# Fitting a helical minibinder to shikimate dehydrogenase

The binder covers a surface of shikimate dehydrogenase made of short helices and their connecting loops, where hydrocarbon side chains, exposed backbone and charged groups lie close together. It is a 67-residue minibinder with two helices joined by a loop. All structures and binding outcomes here come from computation, and none has been measured.

Target sequence: MTELTRIPLAGVIGSPIAHSRSPALHGYWLKRYGLKGHYIPMDVAQADLRDVLAAMPRMGFVGCNVTIPHKESVIGLADIVTDRAALIGAANTLIFGKDGKIHADNTDGTGFTANLRQNAPAWQPQSGPAVVWGAGGAARAVIAALIEVGVPEIRLANRSRARADALRSDFGAKVHVHDWVQAGNILEDAMTVVNTTSLGMVGKPEFRVPLDALNPKAVVTDLVYAPLRTRLLVEAEAAGCRTVDGLGMLLHQAAPGFERWFGVRPEVDEETRAAVLAT

Starting binder: MLSKRAIRELFRRLLRRVRRRFRNDPDFGDPRSRRVFREFREDLRAVRRLYYALLDEYQEQRRRRRR

Predicted structure:
């Protein structure tokens, strides 16, 4: 059997997975560039993660994206971890090499900054504190990215204090942890505001953090993209802030993995955005 | 004070040592070994913490010089 007949398989693993827009995005790019391949959603429980990752390469998969709740645990299940995934402490992209090894990478951090640079070109992260809500794998990538671009302080709040404390321990003195009851108060003078929680997503609890302390000079972004215009973004816009929705981050984080699996670096443009929104 | 490039290169060198240590562990490649998984994650965490401590010092020094 020749190697010329293999059709690459990829996908996204998480739980729950039904709301992921990654299959629509990758499916659009596969069609746009005339590529043979498939990208499917896979609902994988945490107890099954190790066995699924062991089986996927034998089924013809070339890799997958990783989302909640597996981004941190895959670091220990991968054979090779890239520098940036190791620095973040989480991975969103797996490559299954021909050597039979699992390579873990993280494109969330570069996707986050690329989205803000594209959609808020006046963004000056060094000009003042950032606020980050949440303490999962997406929060890790955002915190790492903010530190790399020189933010002077990160005010972090999460419902689980222990998870936020772990991020301070990992990322150091720039991370200041606050109790969730302070989630709105910490907005004072912030220049970058990021929701990395699922609060406000379709089918999830509402995002109820008081927003009256928002700085009109802030750039406000929500990693939630369903709905596209979250309460956070609507209220931030009304307060005068520059807002950036989470769909752009989805697009930008996806491009490197798509290239590795299917051989073409896709464009992140308005046509891509429109196609994903149409589904 | 190390430059930003030198801090990143130190991180890469330490990361390679961690990977090499666990490549040589007799339990390496056993997906059921909780000890190797935990120790690998702990070593990665230590290297990560050092990187961010050095990066913070570098960034603070550059902020002071701009004054």
């Amino acid at each position: 059997m020749t190697e010329l007949t293999r059709i690459p398989l990829a996908g996204v693993i998480g739980s729950p997975i039904a709301h992921s827009r990654s299959p629509a995005l990758h499916g659009y790019w596969l069609k746009r560039y005339g590529l043979k391949g498939h990208y499917i959603p896979m609902d994988v429980a945490q107890a099954d993660l190790r066995d699924v990752l062991a089986a996927m390469p034998r089924m013809g998969f070339v890799g997958c994206n990783v989302t909640i709740p597996h981004k941190e645990s895959v670091i220990g299940l991968a054979d090779i971890v890239t520098d940036r995934a190791a620095l973040i402490g989480a991975a969103n992209t797996l490559i299954f090499g021909k050597d039979g090894k699992i390579h873990a990478d993280n494109t969330d951090g570069t996707g986050f900054t690329a989205n803000l640079r594209q959609n808020a070109p006046a963004w000056q992260p060094q000009s003042g504190p950032a606020v980050v809500w949440g303490a999962g794998g997406a929060a890790r990538a955002v915190i790492a990215a903010l530190i790399e671009v020189g933010v002077p302080e990160i005010r972090l709040a999460n419902r689980s204090r222990a998870r936020a404390d772990a991020l301070r321990s990992d990322f150091g003195a720039k991370v200041h942890v606050h109790d969730w009851v302070q989630a709105g108060n910490i907005l004072e003078d912030a220049m970058t505001v990021v929701n990395t929680t699922s609060l406000g997503m379709v089918g999830k609890p509402e995002f109820r953090v008081p927003l009256d302390a928002l700085n009109p000079k802030a750039v406000v972004t929500d990693l939630v993209y369903a709905p596209l215009r979250t309460r956070l973004l609507v209220e931030a816009e009304a307060a005068g802030c520059r807002t950036v929705d989470g769909l752009g981050m989805l697009l930008h984080q996806a491009a490197p993995g798509f290239e590795r699996w299917f051989g073409v670096r896709p464009e992140v443009d308005e046509e891509t955005r429109a196609a994903v929104l149409a589904t | 004070m190390l430059s930003k490039r030198a801090i990143r290169e130190l991180f890469r060198r330490l990361l390679r040592r961690v990977r090499r240590r666990f490549r040589n562990d007799p339990d390496f490649g056993d997906p059921r070994s909780r000890r190797v998984f935990r120790e690998f994650r702990e070593d990665l965490r230590a290297v990560r913490r050092l990187y961010y401590a050095l990066l913070d010092e570098y960034q603070e020094q550059r902020r002071r010089r701009r004054r």

Each design adds edits to the running best, initially the starting binder, and is compared with it. Edits always refer to binder residues.

## The first helix

Binder Arg8 forms a salt bridge with target Glu148. What happens when R8M takes its charge away? Predicted affinity rises. Met8 rests against target Asp83, and the backbone of binder Phe28 gains a hydrogen bond to target Arg50, while some contacts elsewhere lapse. The bridge seems dispensable, and the flexible, uncharged methionine may let the binder settle differently. R8M is carried forward.

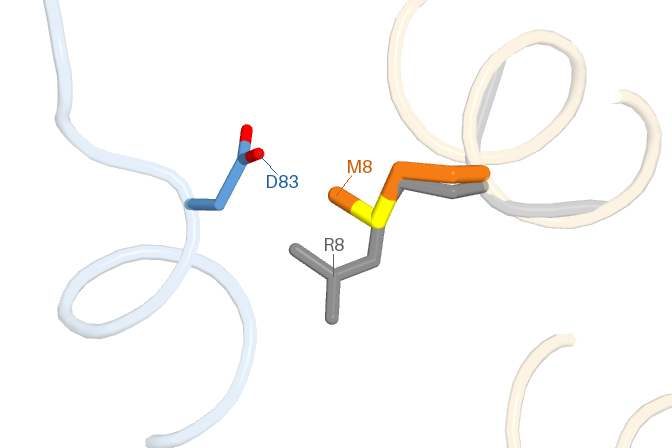
R8M beside target Asp83, with the old side chain in gray, the new one in orange and target residues in blue. The close-ups each come from a single predicted structure, whose polar contacts are dashed; the text goes by what most predictions agree on, which may be fewer bonds.

## Both helices and the connecting loop

On the second helix, binder Phe37 touches target Ser73, Arg45 pairs with target Asp170, and Asp56 hydrogen-bonds to the backbone of target Ala173. How does a design with F37L, R45E and D56R fare? Predicted binding is much weaker, and no reliable pose emerges. The charge reversals could put Glu45 near target Asp170 and Arg56 near target Lys174, inviting repulsion, though neither is tested alone.

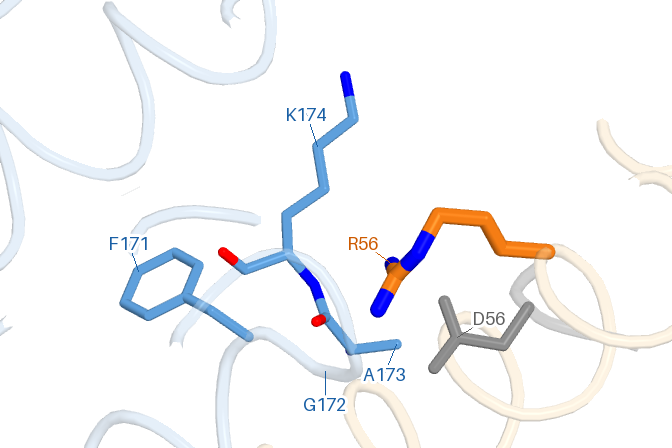
D56R laid onto the earlier pose, near target Phe171, Ala173 and Lys174.

Binder Arg19 hydrogen-bonds to the target backbone at Ile75, Ala78 and Asp79, while binder Phe22, Phe40 and Leu44 cover the target's Ile75 to Leu77 stretch. What do R19K, F22I, F40V and L44H do here? They are expected to reduce affinity greatly. Lys19 loses the bond to Ile75, Ile22 makes no lasting contact, and Val40 and His44 only graze the target. Thinner hydrophobic cover is a likely cause, as is lysine's more limited hydrogen bonding.

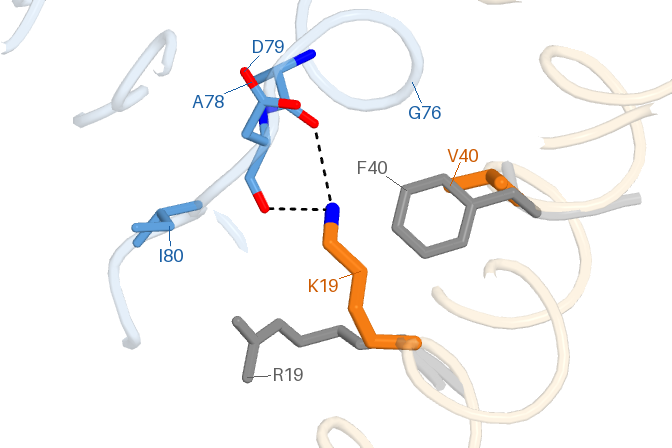
R19K and F40V with target Gly76, Ala78, Asp79 and Ile80.

Another design combines R19K and F22G, at those same binder sites, with R49I and Y52L. Binder Arg49 pairs with target Asp170, and Tyr52 lies against target Phe171. Which way does binding move? Predicted affinity falls steeply, and the binder's placement becomes uncertain. Removing a salt bridge and two aromatic rings probably weakens both ends of the site at once.

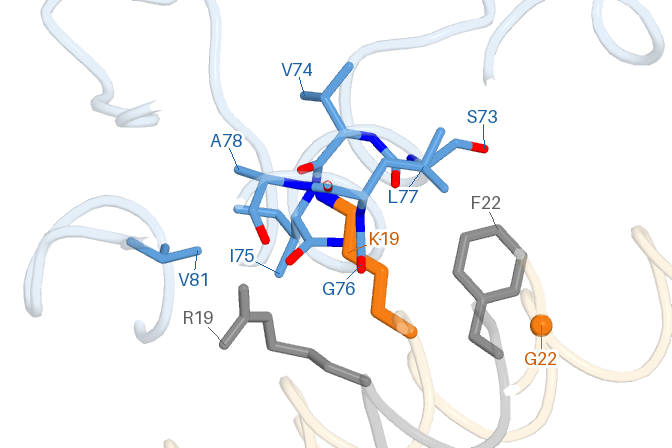
R19K and F22G laid onto the earlier pose, near target Ile75, Gly76, Leu77 and Ala78.

What about L15T, R19I, R23D and R45L? Besides the contacts of Arg19 and Arg45 already described, binder Leu15 touches target Ala86, and Arg23 hydrogen-bonds to the backbone of target Gly76. The set is predicted to be highly deleterious, leaving no trustworthy pose. None of the arginine replacements can donate side-chain hydrogen bonds, which may leave the target's carbonyls and Asp170 without partners.

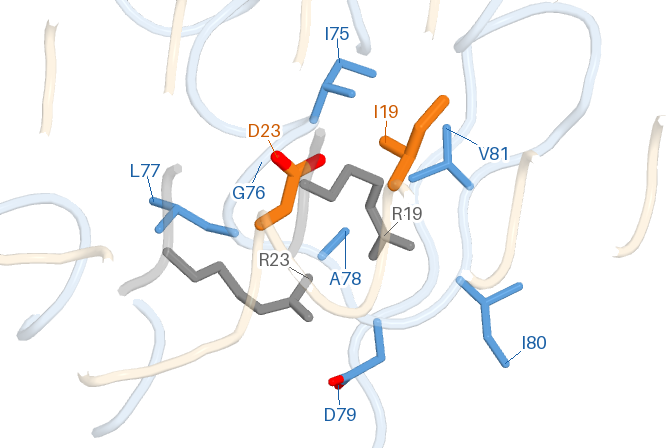
R19I and R23D beside the target stretch from Ile75 to Val81.

## The surface around target Ala86 and Leu87

Binder Leu15 meets target Ala86, while Arg48 lies over target Leu87, Ile88 and Gly89, paired with Asp170 but close to the positive Arg140. Binder Arg16 and Arg67 have no regular partners. What follows from L15F, R16Y, R48V and R67L? They are predicted to boost binding greatly, and this design becomes the running best.

Phe15 spreads across target Ile75, Val81 and Ala86, and Tyr16 hydrogen-bonds to the Val81 backbone. Val48 keeps the Leu87 contact, Leu67 stays clear of the target, and binder Arg45 gains a salt bridge to target Glu72. Broader hydrophobic burial and less repulsion from Arg140 are plausible reasons, but the credit belongs to the set.

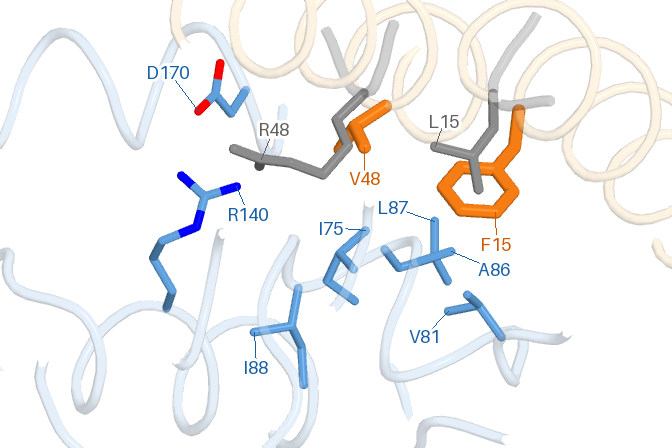
R48V and L15F with target Ile75, Val81, Ala86, Leu87, Arg140 and Asp170.

Binder Phe11 covers target Ala86 and Leu87, Gly29 brushes target Arg50, and Asp56 bonds to the backbone of target Ala173. How do F11M, G29S and D56A compare? Predicted binding is far weaker. Met11 and Ser29 keep the same neighbours, but Ala56 loses hold of the target. That missing hydrogen bond may matter, as may trading a broad ring for a narrow chain.

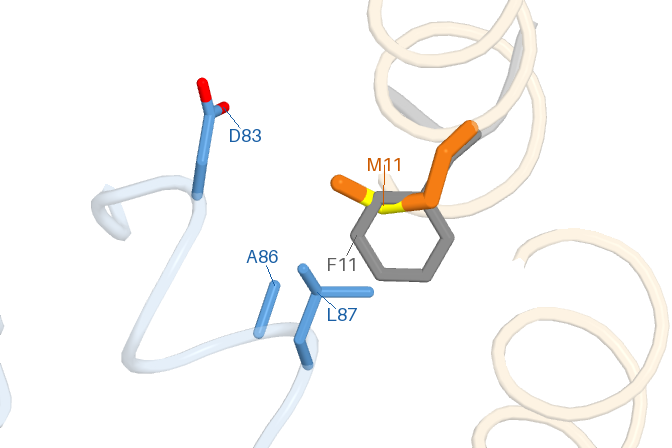
F11M next to target Asp83, Ala86 and Leu87.

Binder Leu44 makes only light contact with target Ile75, Ala86 and Gly89. What does the longer, charged side chain of L44R bring? It is predicted to diminish binding. Arg44 reaches Gly89 but also approaches target Arg140, and binder Arg45 loses its bridge to target Glu72. In this setting, the added contact apparently fails to offset the crowding of positive charges.

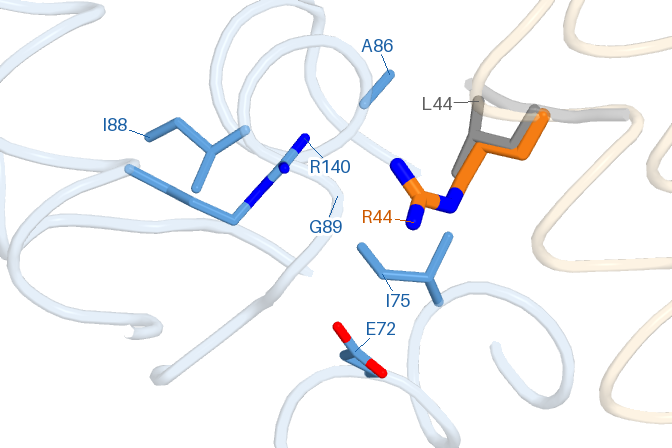
L44R among target Glu72, Ile75, Ala86, Gly89 and Arg140.

## The loop and its flanking helices

Binder Gly29 sits at the fringe of target Arg50. What if G29Q gives it a polar side chain? Predicted affinity drops. Gln29 still only skims Arg50, and binder Arg19 rearranges its contacts, which does little to explain the result. Glycine may permit a loop shape that other residues resist, an idea consistent with the design containing G29S.

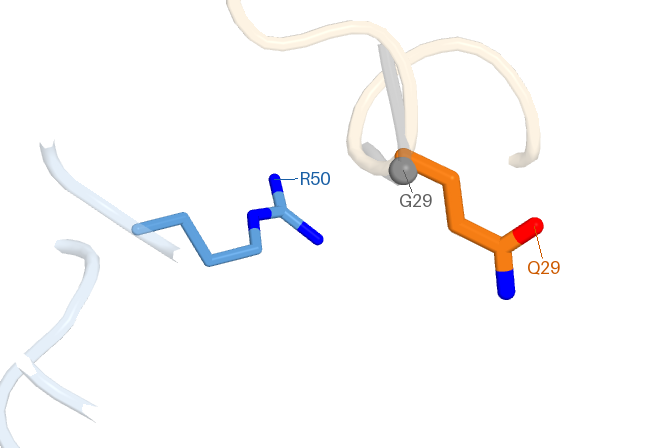
G29Q near target Arg50.

Binder Pro31 touches target Ala47, Leu44 lightly meets the area around target Ala86, and Tyr52 spans target Ile147 and Phe171. Where do P31V, L44H and Y52L leave the design? They are expected to reduce affinity sharply. His44 gains a hydrogen bond to the Ala86 backbone, but Val31 loses contact and Leu52 reaches only Phe171. Binder Asp56 also lets go of target Ala173, suggesting that the second helix is less firmly seated.

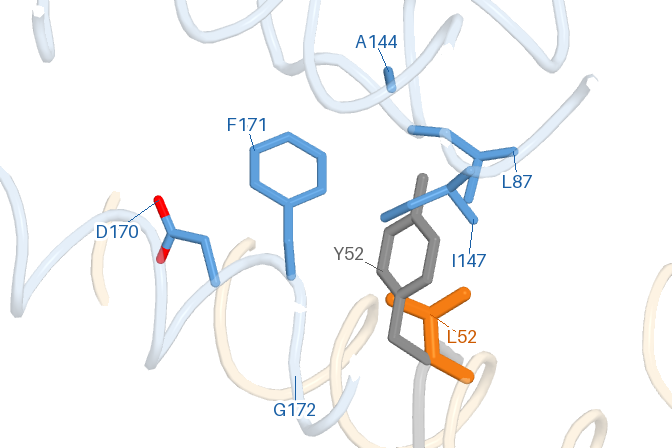
Y52L with target Leu87, Ile147 and Phe171.

Binder Tyr16 bonds to the backbone of target Val81, Phe28 rests on target Leu77, and Tyr51 on target Leu87. What is the effect of Y16R, F28Q and Y51K? Predicted binding weakens greatly, and the binder shifts. Arg16 and Gln28 have no stable partners, and binder Met8 and Phe11 lose their contacts. Lys51 forms a salt bridge with target Asp83, and binder Asp25 forms one with target Arg50, but these seem poor substitutes for the aromatic contacts.

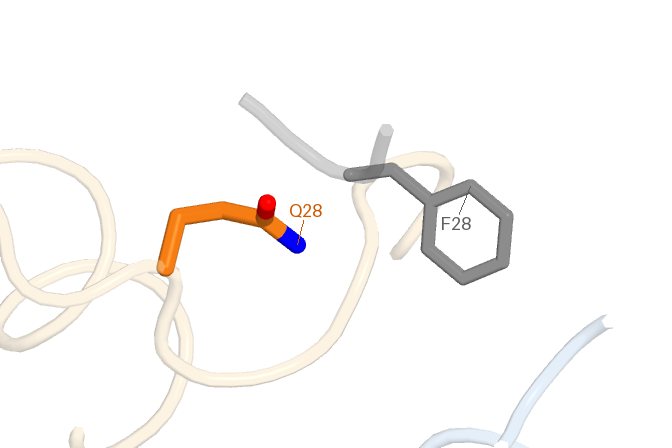
F28Q, with the old binder laid onto the new pose and no target residue near enough to draw.

Now take F15H, Y16D, R45Y and R49K. Binder Phe15 and Tyr16 engage the region around target Val81, while Arg45 pairs with target Glu72 and Arg49 holds target Ser169 and Asp170. How does the interface respond? Predicted affinity falls a long way, with no dependable pose. Histidine is more polar than phenylalanine, Asp16 could repel nearby target acids, and Tyr45 cannot form a salt bridge, so several causes are possible.

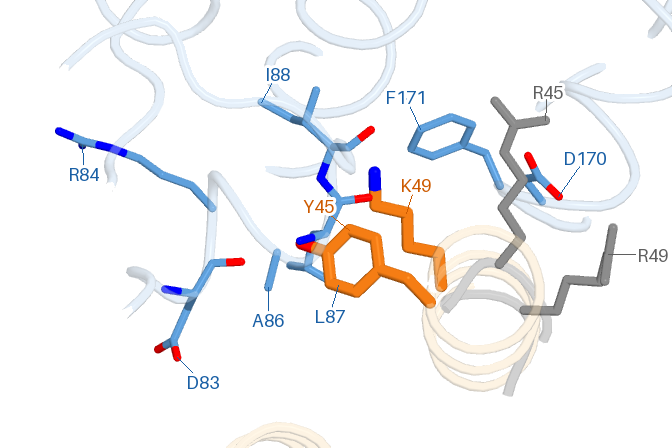
R49K and R45Y laid onto the earlier pose, near target Leu87, Asp170 and Phe171.

## The edges near target Arg50 and Lys174

Binder Asp25 has no steady partner, Leu44 grazes target Ile75, Ala86 and Gly89, and Gln59 just reaches target Lys174. What happens with D25P, L44R and Q59D together? Predicted binding is stronger, and all three enter the running best.

Pro25 nestles against target Arg50 and hydrogen-bonds to it through the backbone, while binder Pro26 settles on target Gly76 and Leu77. Asp59 forms a salt bridge with Lys174. Arg44 remains near target Arg140 but now bonds to the backbone of target Ala86 and Leu87. Since L44R alone lowers predicted affinity, its companions may either outweigh its cost or help it fit.

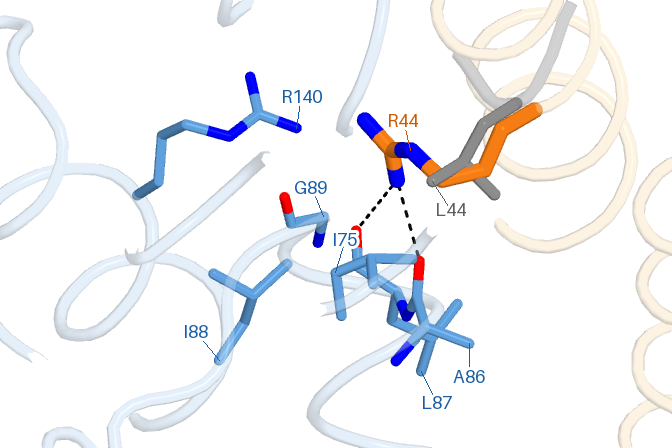
L44R with target Ala86, Leu87, Gly89 and Arg140.

Binder Asp27 lies against target Arg50 in a salt bridge. What does D27E, with the same charge on a longer chain, do? The edit is predicted to be deleterious. Glu27 loses Arg50, and binder Pro26 and Phe28 come away from target Leu77, although binder Arg23 gains a bridge to target Asp79. The extra length probably disturbs the loop's fit.

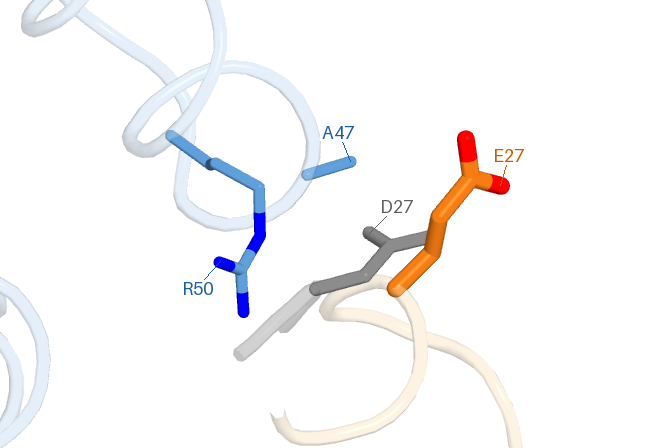
D27E near target Ala47 and Arg50.

D27N instead keeps the length and removes the charge. It comes with R41E, where binder Arg41 pairs with target Glu72, and R66G, at a position without steady contact. How does this design compare? The combination is predicted to be about neutral, so the running best stays. Asn27 still rests on target Arg50, without a salt bridge, while Glu41 and Gly66 make no lasting contact. Size may count for more than charge at position 27, though the other edits could mask an effect.

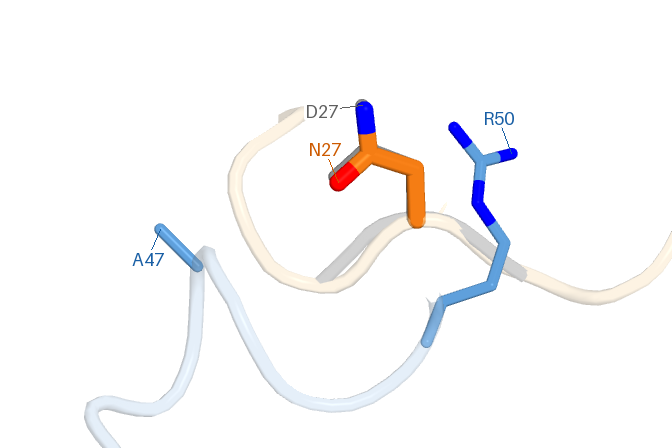
D27N near target Ala47 and Arg50.

## What this target wants from a binder

The best design overall carries R8M, L15F, R16Y, D25P, L44R, R48V, Q59D and R67L. Its interface is modelled with confidence, and its predicted binding is far stronger than the starting binder's.

Final binder: MLSKRAIMELFRRLFYRVRRRFRNPPDFGDPRSRRVFREFREDRRAVVRLYYALLDEYDEQRRRRRL

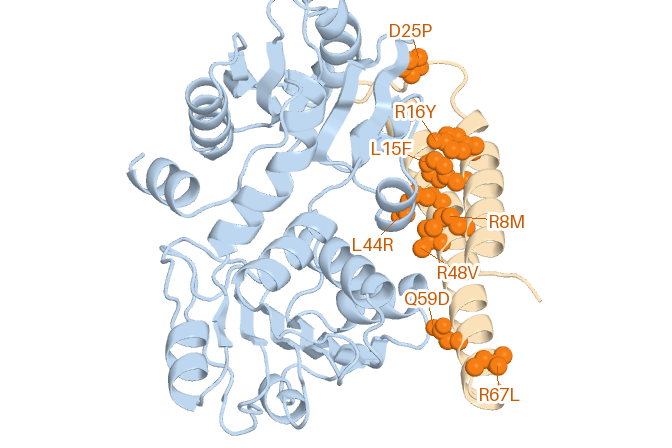
The final complex, with the target in pale blue, the binder in pale orange and side chains that differ from the start as orange spheres.

The predictions favor broad hydrophobic cover. Binder Phe11 and Phe15 lie over target Ile75, Val81, Ala86 and Leu87, with uncharged Met8 alongside. Binder Val48 and Tyr51 also meet Leu87, and Tyr52 extends the cover to target Ile147 and Phe171. Binder Phe22, Phe28 and Phe40 shield the target's Ile75 to Leu77 stretch.

Around this core, they favor hydrogen bonds from binder Tyr16, Arg19 and Asp56 to the target backbone, arginines at binder positions 45 and 49 facing target Asp170, and an acid at 59 facing target Lys174. The preferred loop has Pro25, Gly29 and a short side chain at 27. Many of these preferences rest on grouped edits, so individual contributions remain uncertain.

The predictions argue against replacing interface aromatics with smaller or more polar residues, lengthening binder positions 27 or 29, and placing positive charge near target Arg140 without compensating contacts.